Engineer: The target is a Transcriptional regulator of the ArsR family, from Halomicrobium, and the binder is an antibody Fv. The surface it covers is strongly polar: mostly helix, rich in arginine, with a few acids, histidines and a short stretch of strand. I'm calling the heavy chain HC and the light chain LC, and numbering each chain sequentially.
Target sequence: MSQSQPAPERQDSNRIYHVLSNKHAREILRQIATDSKTIQDLTAVCSASRVTIYRQLDRLQEAGLVSTQMSYDPDGHHRRTYRARHAEITIAVGHEGLTVDIDHRCQ
Starting binder, which is the first baseline: VH: QVQLQESGPGLVKPSETLSLTCTVSGGLTPDAEYSWIRQPPGKGLEWIGYIYVYGSKKYNPSLKSRVTISVDTSKKQFSLKLSSVTAADTAVYYCARLEDDESGTLSEIWGQGTMVTVSS VL: QSALTQPASVSGSPGQSITISCTGTSSDVDYLNTVSWYQQHPGKAPKFMIYDVSKRPSGVSNRFSGSKSGNTASLTISGLQAEDEADYYCSSRSDKDPGAFGGGTKLTVL

Predicted starting complex, target first:
Amino acid sequence: MSQSQPAPERQDSNRIYHVLSNKHAREILRQIATDSKTIQDLTAVCSASRVTIYRQLDRLQEAGLVSTQMSYDPDGHHRRTYRARHAEITIAVGHEGLTVDIDHRCQ
Amino acid sequence: QVQLQESGPGLVKPSETLSLTCTVSGGLTPDAEYSWIRQPPGKGLEWIGYIYVYGSKKYNPSLKSRVTISVDTSKKQFSLKLSSVTAADTAVYYCARLEDDESGTLSEIWGQGTMVTVSS
Amino acid sequence: QSALTQPASVSGSPGQSITISCTGTSSDVDYLNTVSWYQQHPGKAPKFMIYDVSKRPSGVSNRFSGSKSGNTASLTISGLQAEDEADYYCSSRSDKDPGAFGGGTKLTVL
């Protein structure tokens, strides 16, 4: 069964593809690649507004590229930290258009 | 210059589904956050939910069981459905778009709003 | 939303500075760091006035400024003018309420 005009990206592929096209999302991933960071940490090193950092982190989580944990400082206050999920992303060009595959097996 | 326009029936019967569409000049973009907000007459603003074209959607917990927000990129639209409406759902309904501009400044643009009355 | 509390009304005279407060109840100390403020005149859509506590979108007068101390964000309007008479809403984001609004404050210019 062939599709005469296939959609080359599925819902999940579109999430990965489009979030990675965002410059703020890529900078966030670079900043958290080796250690987790809070929004406050990211605000100090990224050029985006704090609202935009929240928006991109949410999109990155939905794409499976970021994980998060709640932590407490010594005073008992809650802080959310963000860590990059290690992944191999393969983009292929074929006769059906673009395909995107994500593999989390490398930790 | 992006403009948003709400459309849909101004009158909906109780227990039916309220259905609205927001048309976005220039089309929907993946990096923007598209929201629905309502305001009952003489009352404050109440966030309903948001959607990204290819990403997450979130709904106000108090409305979550009755709300569906969806996109149609080919029609340059995103939509709201609110099921099982009552008189309490009478409000002005707004759509909005939030995105960074090229300078990194946050921009949020609202439609002019459409009144929806729930009445027999 | 119930997580953001605003006074029901404030008033001031032309030329004065006035402040509208927005108090959070969240244990997340960073919650109000994403506060936005909106101005709404009767019969019109809200206008985006402040984001990230204190940043102004393009075209917003510098008479409008924002600040935060502890769990309270504030919108200050200096040089009060008749056209500032409107309703003002704060909004903030958290992992529980990614788009909550305060109850609104009616500003009356005397």

Analyst: One caution first: modelled interface scores, not laboratory measurements, stand behind every statement about binding here, and the structures are computed too. Whether any of these designs really binds is unknown.

In the starting model, HC covers the helices. Its Asp31 and Asp100 form salt bridges with target Arg59 and Arg55, its Lys58 pairs with target Asp58, and its Tyr54 rests against target Asn14 and His18. LC covers target Ser49, Arg50 and Val51, mainly through Asp52, and reaches the strand residues His77 and Arg79 through Val29 and Asp30.

Engineer: The first candidate carries HC D31Y/D100L, one mutation in CDR-H1 and one in CDR-H3. Is it likely to be harmful to binding?

Analyst: Yes, likely harmful: it is predicted to bind worse, so the baseline stays. In the baseline, Asp31 bonds to target Asn22 and pairs with Arg59, while Asp100 bonds to Thr52 and pairs with Arg55. Afterwards Tyr31 lies against Arg50, and Leu100 touches Arg50 and Tyr54. The whole pose shifts, and HC Tyr50 loses its hydrogen bond to target Asp58. A plausible reason is that two acids facing arginines are replaced by uncharged residues, though the pair can't be separated.

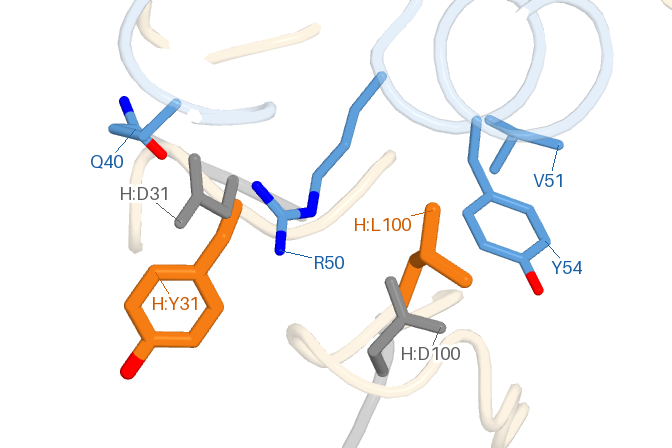
HC D31Y/D100L beside target Gln40, Arg50, Val51 and Tyr54, with the old binder laid onto the new pose; old side chains are gray, new ones orange and target residues blue. Only one of the repeated predictions is pictured each time, with dashes for its possible hydrogen bonds; only those that persist from model to model count as bonds in the text.

Engineer: Now LC T34V/D52Y, in CDR-L1 and CDR-L2. Is it correct to say that this variant outperforms the baseline in binding the target?

Analyst: Incorrect; it is predicted to underperform by a wide margin, and the baseline stays. Thr34 normally contacts target Arg50, Val51 and Tyr54. Asp52 touches Ser49 and Arg50, and its side chain hydrogen-bonds to the backbone of Arg50 and Val51. The model finds no trustworthy placement for the variant, so its new contacts can't be read. Tyrosine is much larger than aspartate and has no charge to offer Arg50, which may contribute, but T34V changes at the same time.

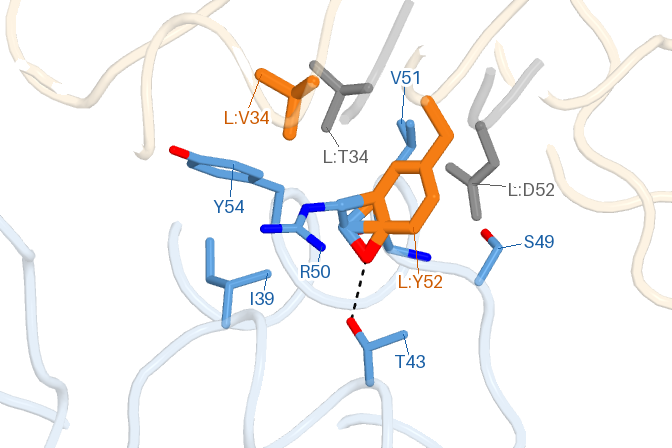
LC T34V/D52Y with target Ile39, Thr43, Ser49, Arg50, Val51 and Tyr54.

Engineer: A single mutation in CDR-H2: HC Y54K. Does it reduce predicted binding to the target?

Analyst: Yes, it is expected to reduce it greatly. The baseline is kept. Tyr54 sits against target Asn14 and His18, and with lysine there the model no longer settles on a reliable pose. Target Arg15 and Arg59 are also in this neighborhood, so a likely reason is that a positive side chain is unwelcome beside other positive ones.

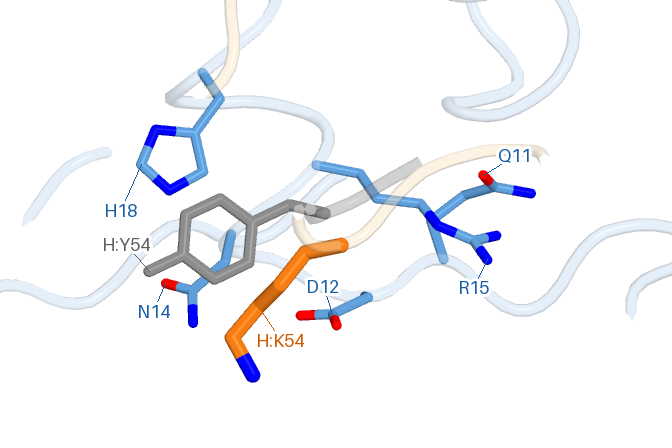
HC Y54K near target Gln11, Asp12, Asn14, Arg15 and His18.

Engineer: This candidate combines HC S56H in CDR-H2 with LC D52S in CDR-L2. Could it weaken the interaction with the target?

Analyst: Unlikely; binding is predicted to stay about the same, so the baseline isn't replaced. Ser56 bonds to target Asp58 and touches Glu62; His56 bonds to both acids and also touches Arg59. On LC, Ser52 keeps the hydrogen bonds to the backbone of Arg50 and Val51 and adds one to Ser49. Keeping those backbone bonds may be why losing the aspartate's charge is tolerated. Elsewhere, HC Tyr54 gains contacts with Arg15 and Arg59, while HC Pro30 and Leu98 lose backbone bonds.

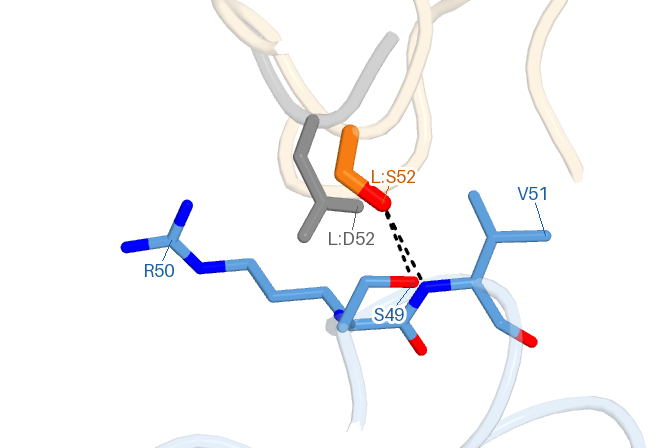
LC D52S with target Ser49, Arg50 and Val51.

Engineer: Next, HC A32G/Y54Q, in CDR-H1 and CDR-H2. Real talk, is it bad news for binding?

Analyst: Yes, predicted binding suffers, and the baseline carries on. Residue 32 is only marginally near target Arg55, with either alanine or glycine. At 54, tyrosine's contacts with Asn14 and His18 become glutamine's contacts with Arg15 and His18. Glutamine gives up the aromatic ring without bringing a charge to this basic patch, which may explain the loss, although A32G could share in it.

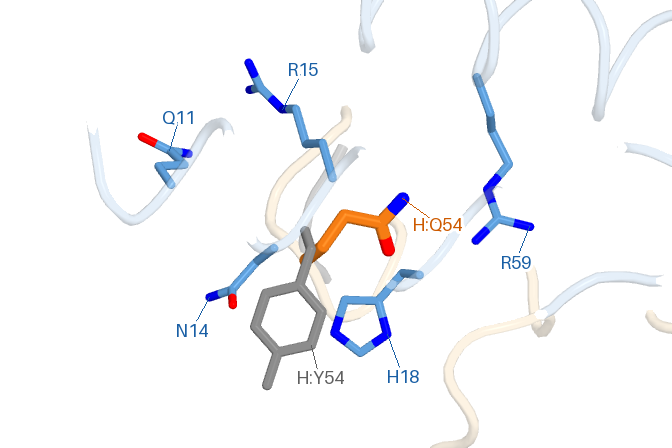
HC Y54Q with target Gln11, Asn14, Arg15, His18 and Arg59.

Engineer: We're deciding which designs to keep. Should HC S56T/D100N, in CDR-H2 and CDR-H3, bind the target worse than the baseline?

Analyst: Yes, worse, by the predictions, so we keep the baseline. Thr56 touches target Asp58, Arg59 and Glu62 but loses serine's hydrogen bond to Asp58. Asn100 still bonds to Thr52 and now to Arg55, but the salt bridge with Arg55 is gone. Asparagine is close to aspartate in size and lacks its charge, so that missing charge is a reasonable suspect, with S56T as a possible second cause.

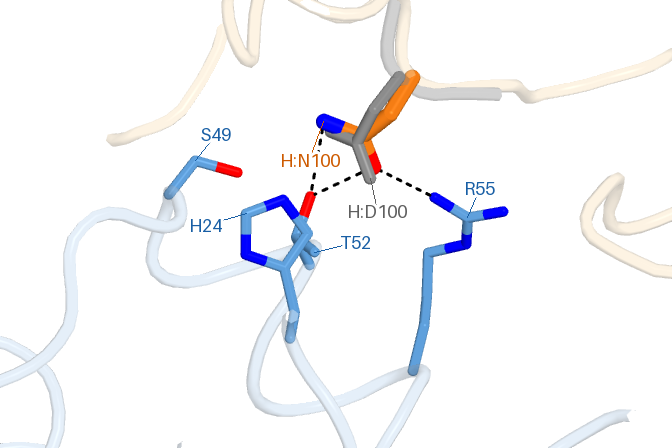
HC D100N with target His24, Ser49, Thr52 and Arg55.

Engineer: One mutation in CDR-L1: LC L32E. Is it likely to be harmful to binding?

Analyst: No, likely neutral: the prediction is about level with the baseline, which remains in place. Neither Leu32 nor Glu32 holds a steady contact with the target. The small changes are elsewhere, where LC Asp95 now touches target Tyr54 and LC Arg93 moves out of its unfavorable closeness to Arg55. A side chain that doesn't reach the target probably has little direct influence.

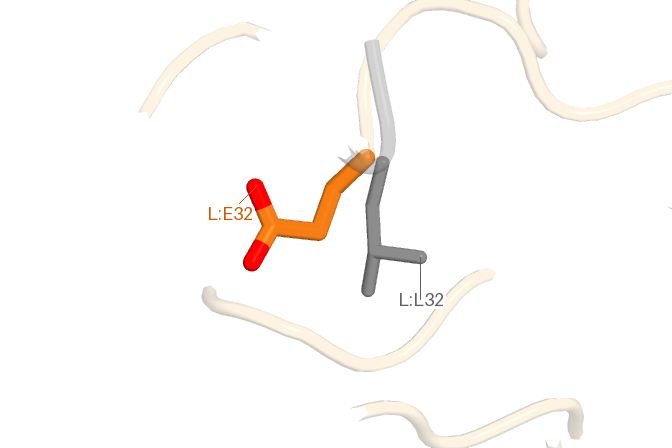
LC L32E, with no target residue close enough to be drawn.

Engineer: HC Y52F is in CDR-H2, and LC Y51P is in the framework. Is it correct that the two together outperform the baseline?

Analyst: Incorrect; the candidate is predicted to underperform, and the baseline stands. Tyr52 bonds to target Arg55 and lies against Arg59. Phe52 touches both arginines but has no hydroxyl, so that bond disappears. On LC, Tyr51 covers Ser49, whereas Pro51 only grazes Val51. HC Glu33 gains a salt bridge with Arg55, which evidently doesn't make up the difference. Lost polar and surface contacts are the likely cause, but the two mutations can't be ranked.

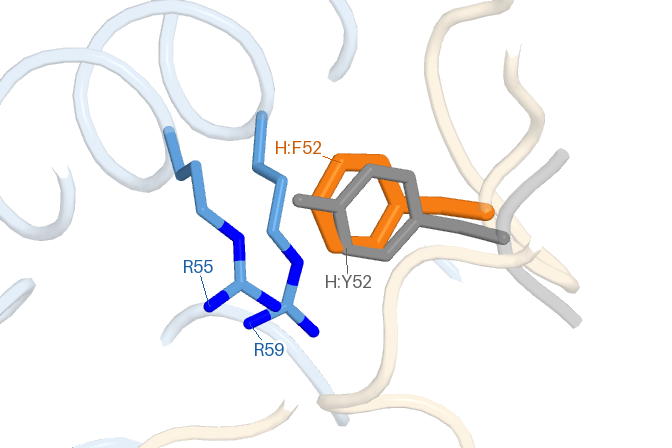
HC Y52F with target Arg55 and Arg59.

Engineer: Then HC Y50L in CDR-H2 with LC D28T in CDR-L1. Does this pair reduce predicted binding?

Analyst: No, binding is expected to hold at about the same level, and the baseline is unchanged. Tyr50's hydrogen bond to target Asp58 is lost, and Leu50 makes no steady contact. LC Asp28 was only marginally near His78, and Thr28 isn't in steady contact at all. Asp58 still has HC Lys58 as an oppositely charged partner, which may be why the tyrosine's bond can be spared.

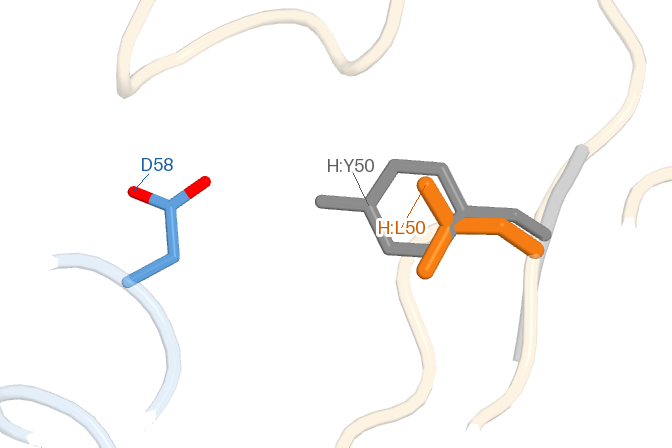
HC Y50L near target Asp58.

Engineer: This one pairs HC Y54F in CDR-H2 with LC D52H in CDR-L2. Could it weaken the interaction?

Analyst: Yes, it likely weakens it, and by a large amount in the predictions. The baseline stays. No dependable pose emerges, so the contacts of Phe54 and His52 are unknown. What is at stake is Tyr54's contact with target Asn14 and His18, and Asp52's bonds to the backbone of Arg50 and Val51. Histidine is bulkier than aspartate and lacks its negative charge, a possible problem beside Arg50, but Y54F may matter as well.

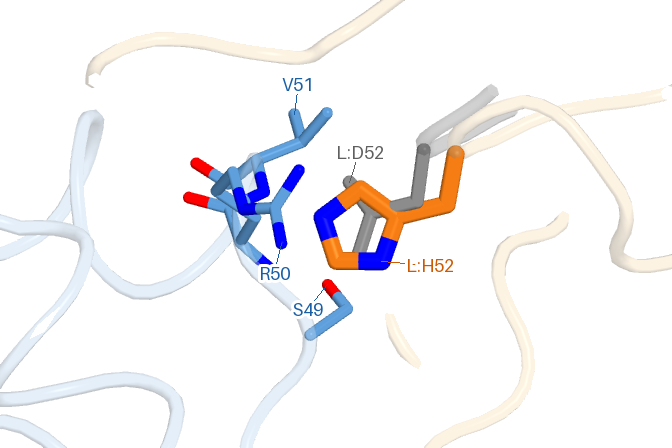
LC D52H with target Ser49, Arg50 and Val51.

Engineer: A single mutation in CDR-H3: HC G104D. Real talk, is it bad news for binding?

Analyst: No, good news: predicted binding rises, and this becomes the new baseline. Gly104 has no steady contact with the target. Asp104 forms a salt bridge with target Lys23 and a hydrogen bond to His24. The inference is simple: a negative side chain now meets a positive one where the binder previously offered nothing. As the only mutation, it can take the credit.

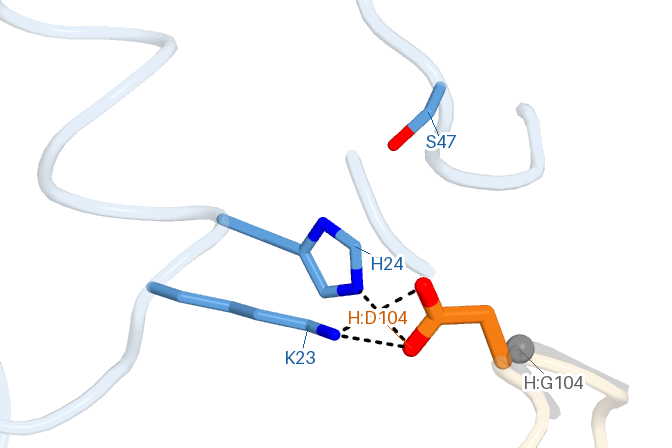
HC G104D with target Lys23, His24 and Ser47.

Engineer: With Asp104 in the baseline, we again have to decide what to keep. Should LC D52I, in CDR-L2, bind the target worse?

Analyst: Yes, far worse than the baseline, according to the predictions, so it isn't carried forward. Asp52 touches Ser49 and Arg50 and bonds to the backbone of Arg50 and Val51. With isoleucine, the model gives no reliable pose. Isoleucine's side chain can't form hydrogen bonds, so those backbone partners are probably left unsatisfied. Here the mutation stands alone, so the loss belongs to it.

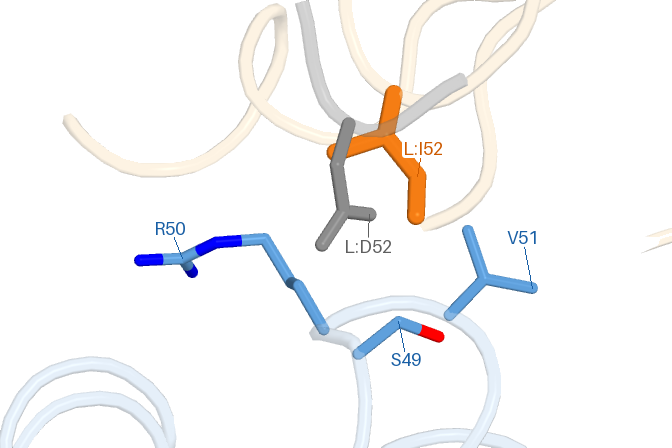
LC D52I with target Ser49, Arg50 and Val51.

Engineer: Now HC E33R in CDR-H1 with LC Y51V in the framework. Is it likely to be harmful?

Analyst: Yes, likely harmful, with a large predicted drop; the baseline with Asp104 stays. Glu33 is only marginally near target Arg55. Arg33 presses against Arg55 and forms a salt bridge with Asp58, while HC Ser56 loses its bond to Asp58. LC Val51 touches Val51 of the target instead of Ser49. LC Ser27 and Val29 even gain backbone bonds to His78. Crowding one arginine against another may hurt, but the contacts don't fully explain so large a drop.

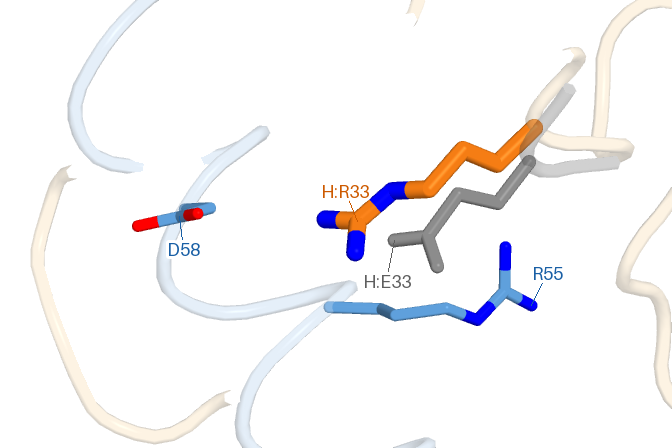
HC E33R with target Arg55 and Asp58.

Engineer: Two LC mutations: N33D in CDR-L1 and R93Y in CDR-L3. Is it correct to say that this variant outperforms the baseline?

Analyst: Correct; it is predicted to outperform it, and it becomes the new baseline. Asn33 already touches target Arg50, and Asp33 adds a salt bridge to it. Arg93 was barely in reach of Val51, Tyr54 and Arg55, while Tyr93 makes full contact with all three. LC Asp30 also gains a bond to Gln40, though HC Ser56 loses its bond to Asp58. Both changes suit an arginine-rich surface, one by adding an acid and the other by removing a positive charge, but their shares are unknown.

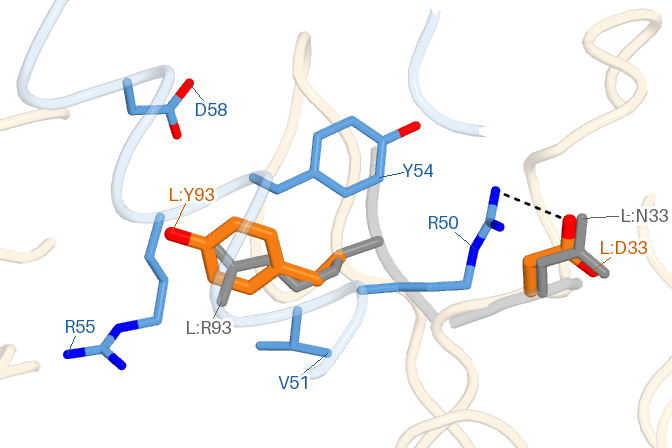
LC N33D/R93Y with target Arg50, Val51, Tyr54, Arg55 and Asp58.

Engineer: On that baseline, HC Y54E/S56N changes two positions in CDR-H2. Does it reduce predicted binding?

Analyst: No, it is expected to increase it, and this candidate becomes the baseline. Tyr54 touched Asn14 and His18 and shared a backbone bond with Arg15. Glu54 touches Arg15 and His18 and forms a salt bridge with Arg59. Asn56 keeps serine's contact with Glu62 and bonds to Asp58. LC Asp33 loses its salt bridge with Arg50 but still touches it. An acid among basic residues is the likely attraction at 54, though S56N may contribute.

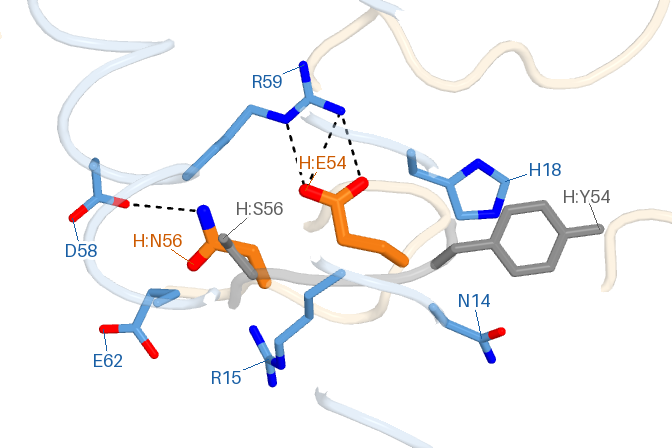
HC Y54E/S56N with target Asn14, Arg15, His18, Asp58, Arg59 and Glu62.

Engineer: Which design finishes as the best, and what does it contain?

Analyst: The current baseline does. It carries HC G104D, LC N33D/R93Y and HC Y54E/S56N, and is predicted to bind far better than the start.
Final binder: VH: QVQLQESGPGLVKPSETLSLTCTVSGGLTPDAEYSWIRQPPGKGLEWIGYIYVEGNKKYNPSLKSRVTISVDTSKKQFSLKLSSVTAADTAVYYCARLEDDESDTLSEIWGQGTMVTVSS VL: QSALTQPASVSGSPGQSITISCTGTSSDVDYLDTVSWYQQHPGKAPKFMIYDVSKRPSGVSNRFSGSKSGNTASLTISGLQAEDEADYYCSSYSDKDPGAFGGGTKLTVL

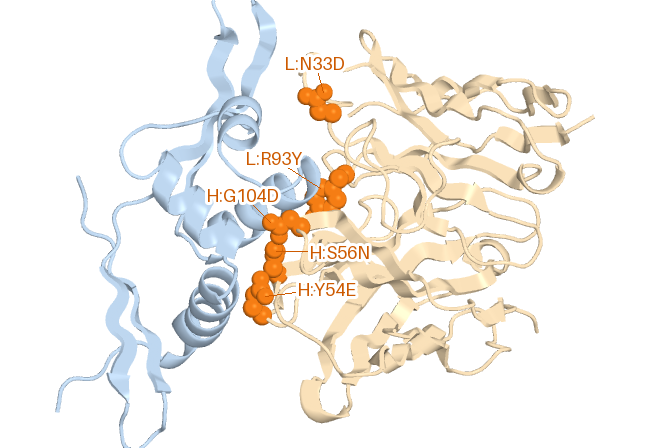
The whole final complex, with the target pale blue, the binder pale orange and the side chains that differ from the start shown as orange spheres.

Engineer: So what does this target want from a binder?

Analyst: Above all, the predictions favor acids placed against its basic residues. HC Asp104, facing Lys23 and His24, is the clearest case because it was tested alone. HC Asp100, facing Thr52 and Arg55, looks worth keeping: both replacements fared worse, though each came with another mutation. The same doubt covers HC Asp31.

At HC 54, the predictions favor glutamate near Arg15, His18 and Arg59, and advise against lysine. Glutamine and phenylalanine also did poorly, but in company. At HC 56, a side chain that bonds to Asp58 seems preferable; asparagine and histidine do so in candidates that gained or held, while threonine doesn't in one that lost.

LC 52 needs a small polar side chain that bonds to the backbone of Arg50 and Val51. Aspartate does this, and serine appears tolerated. Isoleucine is clearly disfavored, and the bulky tyrosine and histidine look risky. Nearby, LC Asp33 and Tyr93 are favored as a pair, and LC Tyr51 is best left alone, since both candidates that changed it lost ground.

LC 32 has freedom, and HC 50 seems to. The main things to avoid are extra positive charge facing the arginines and the loss of polar groups already bonded to the target.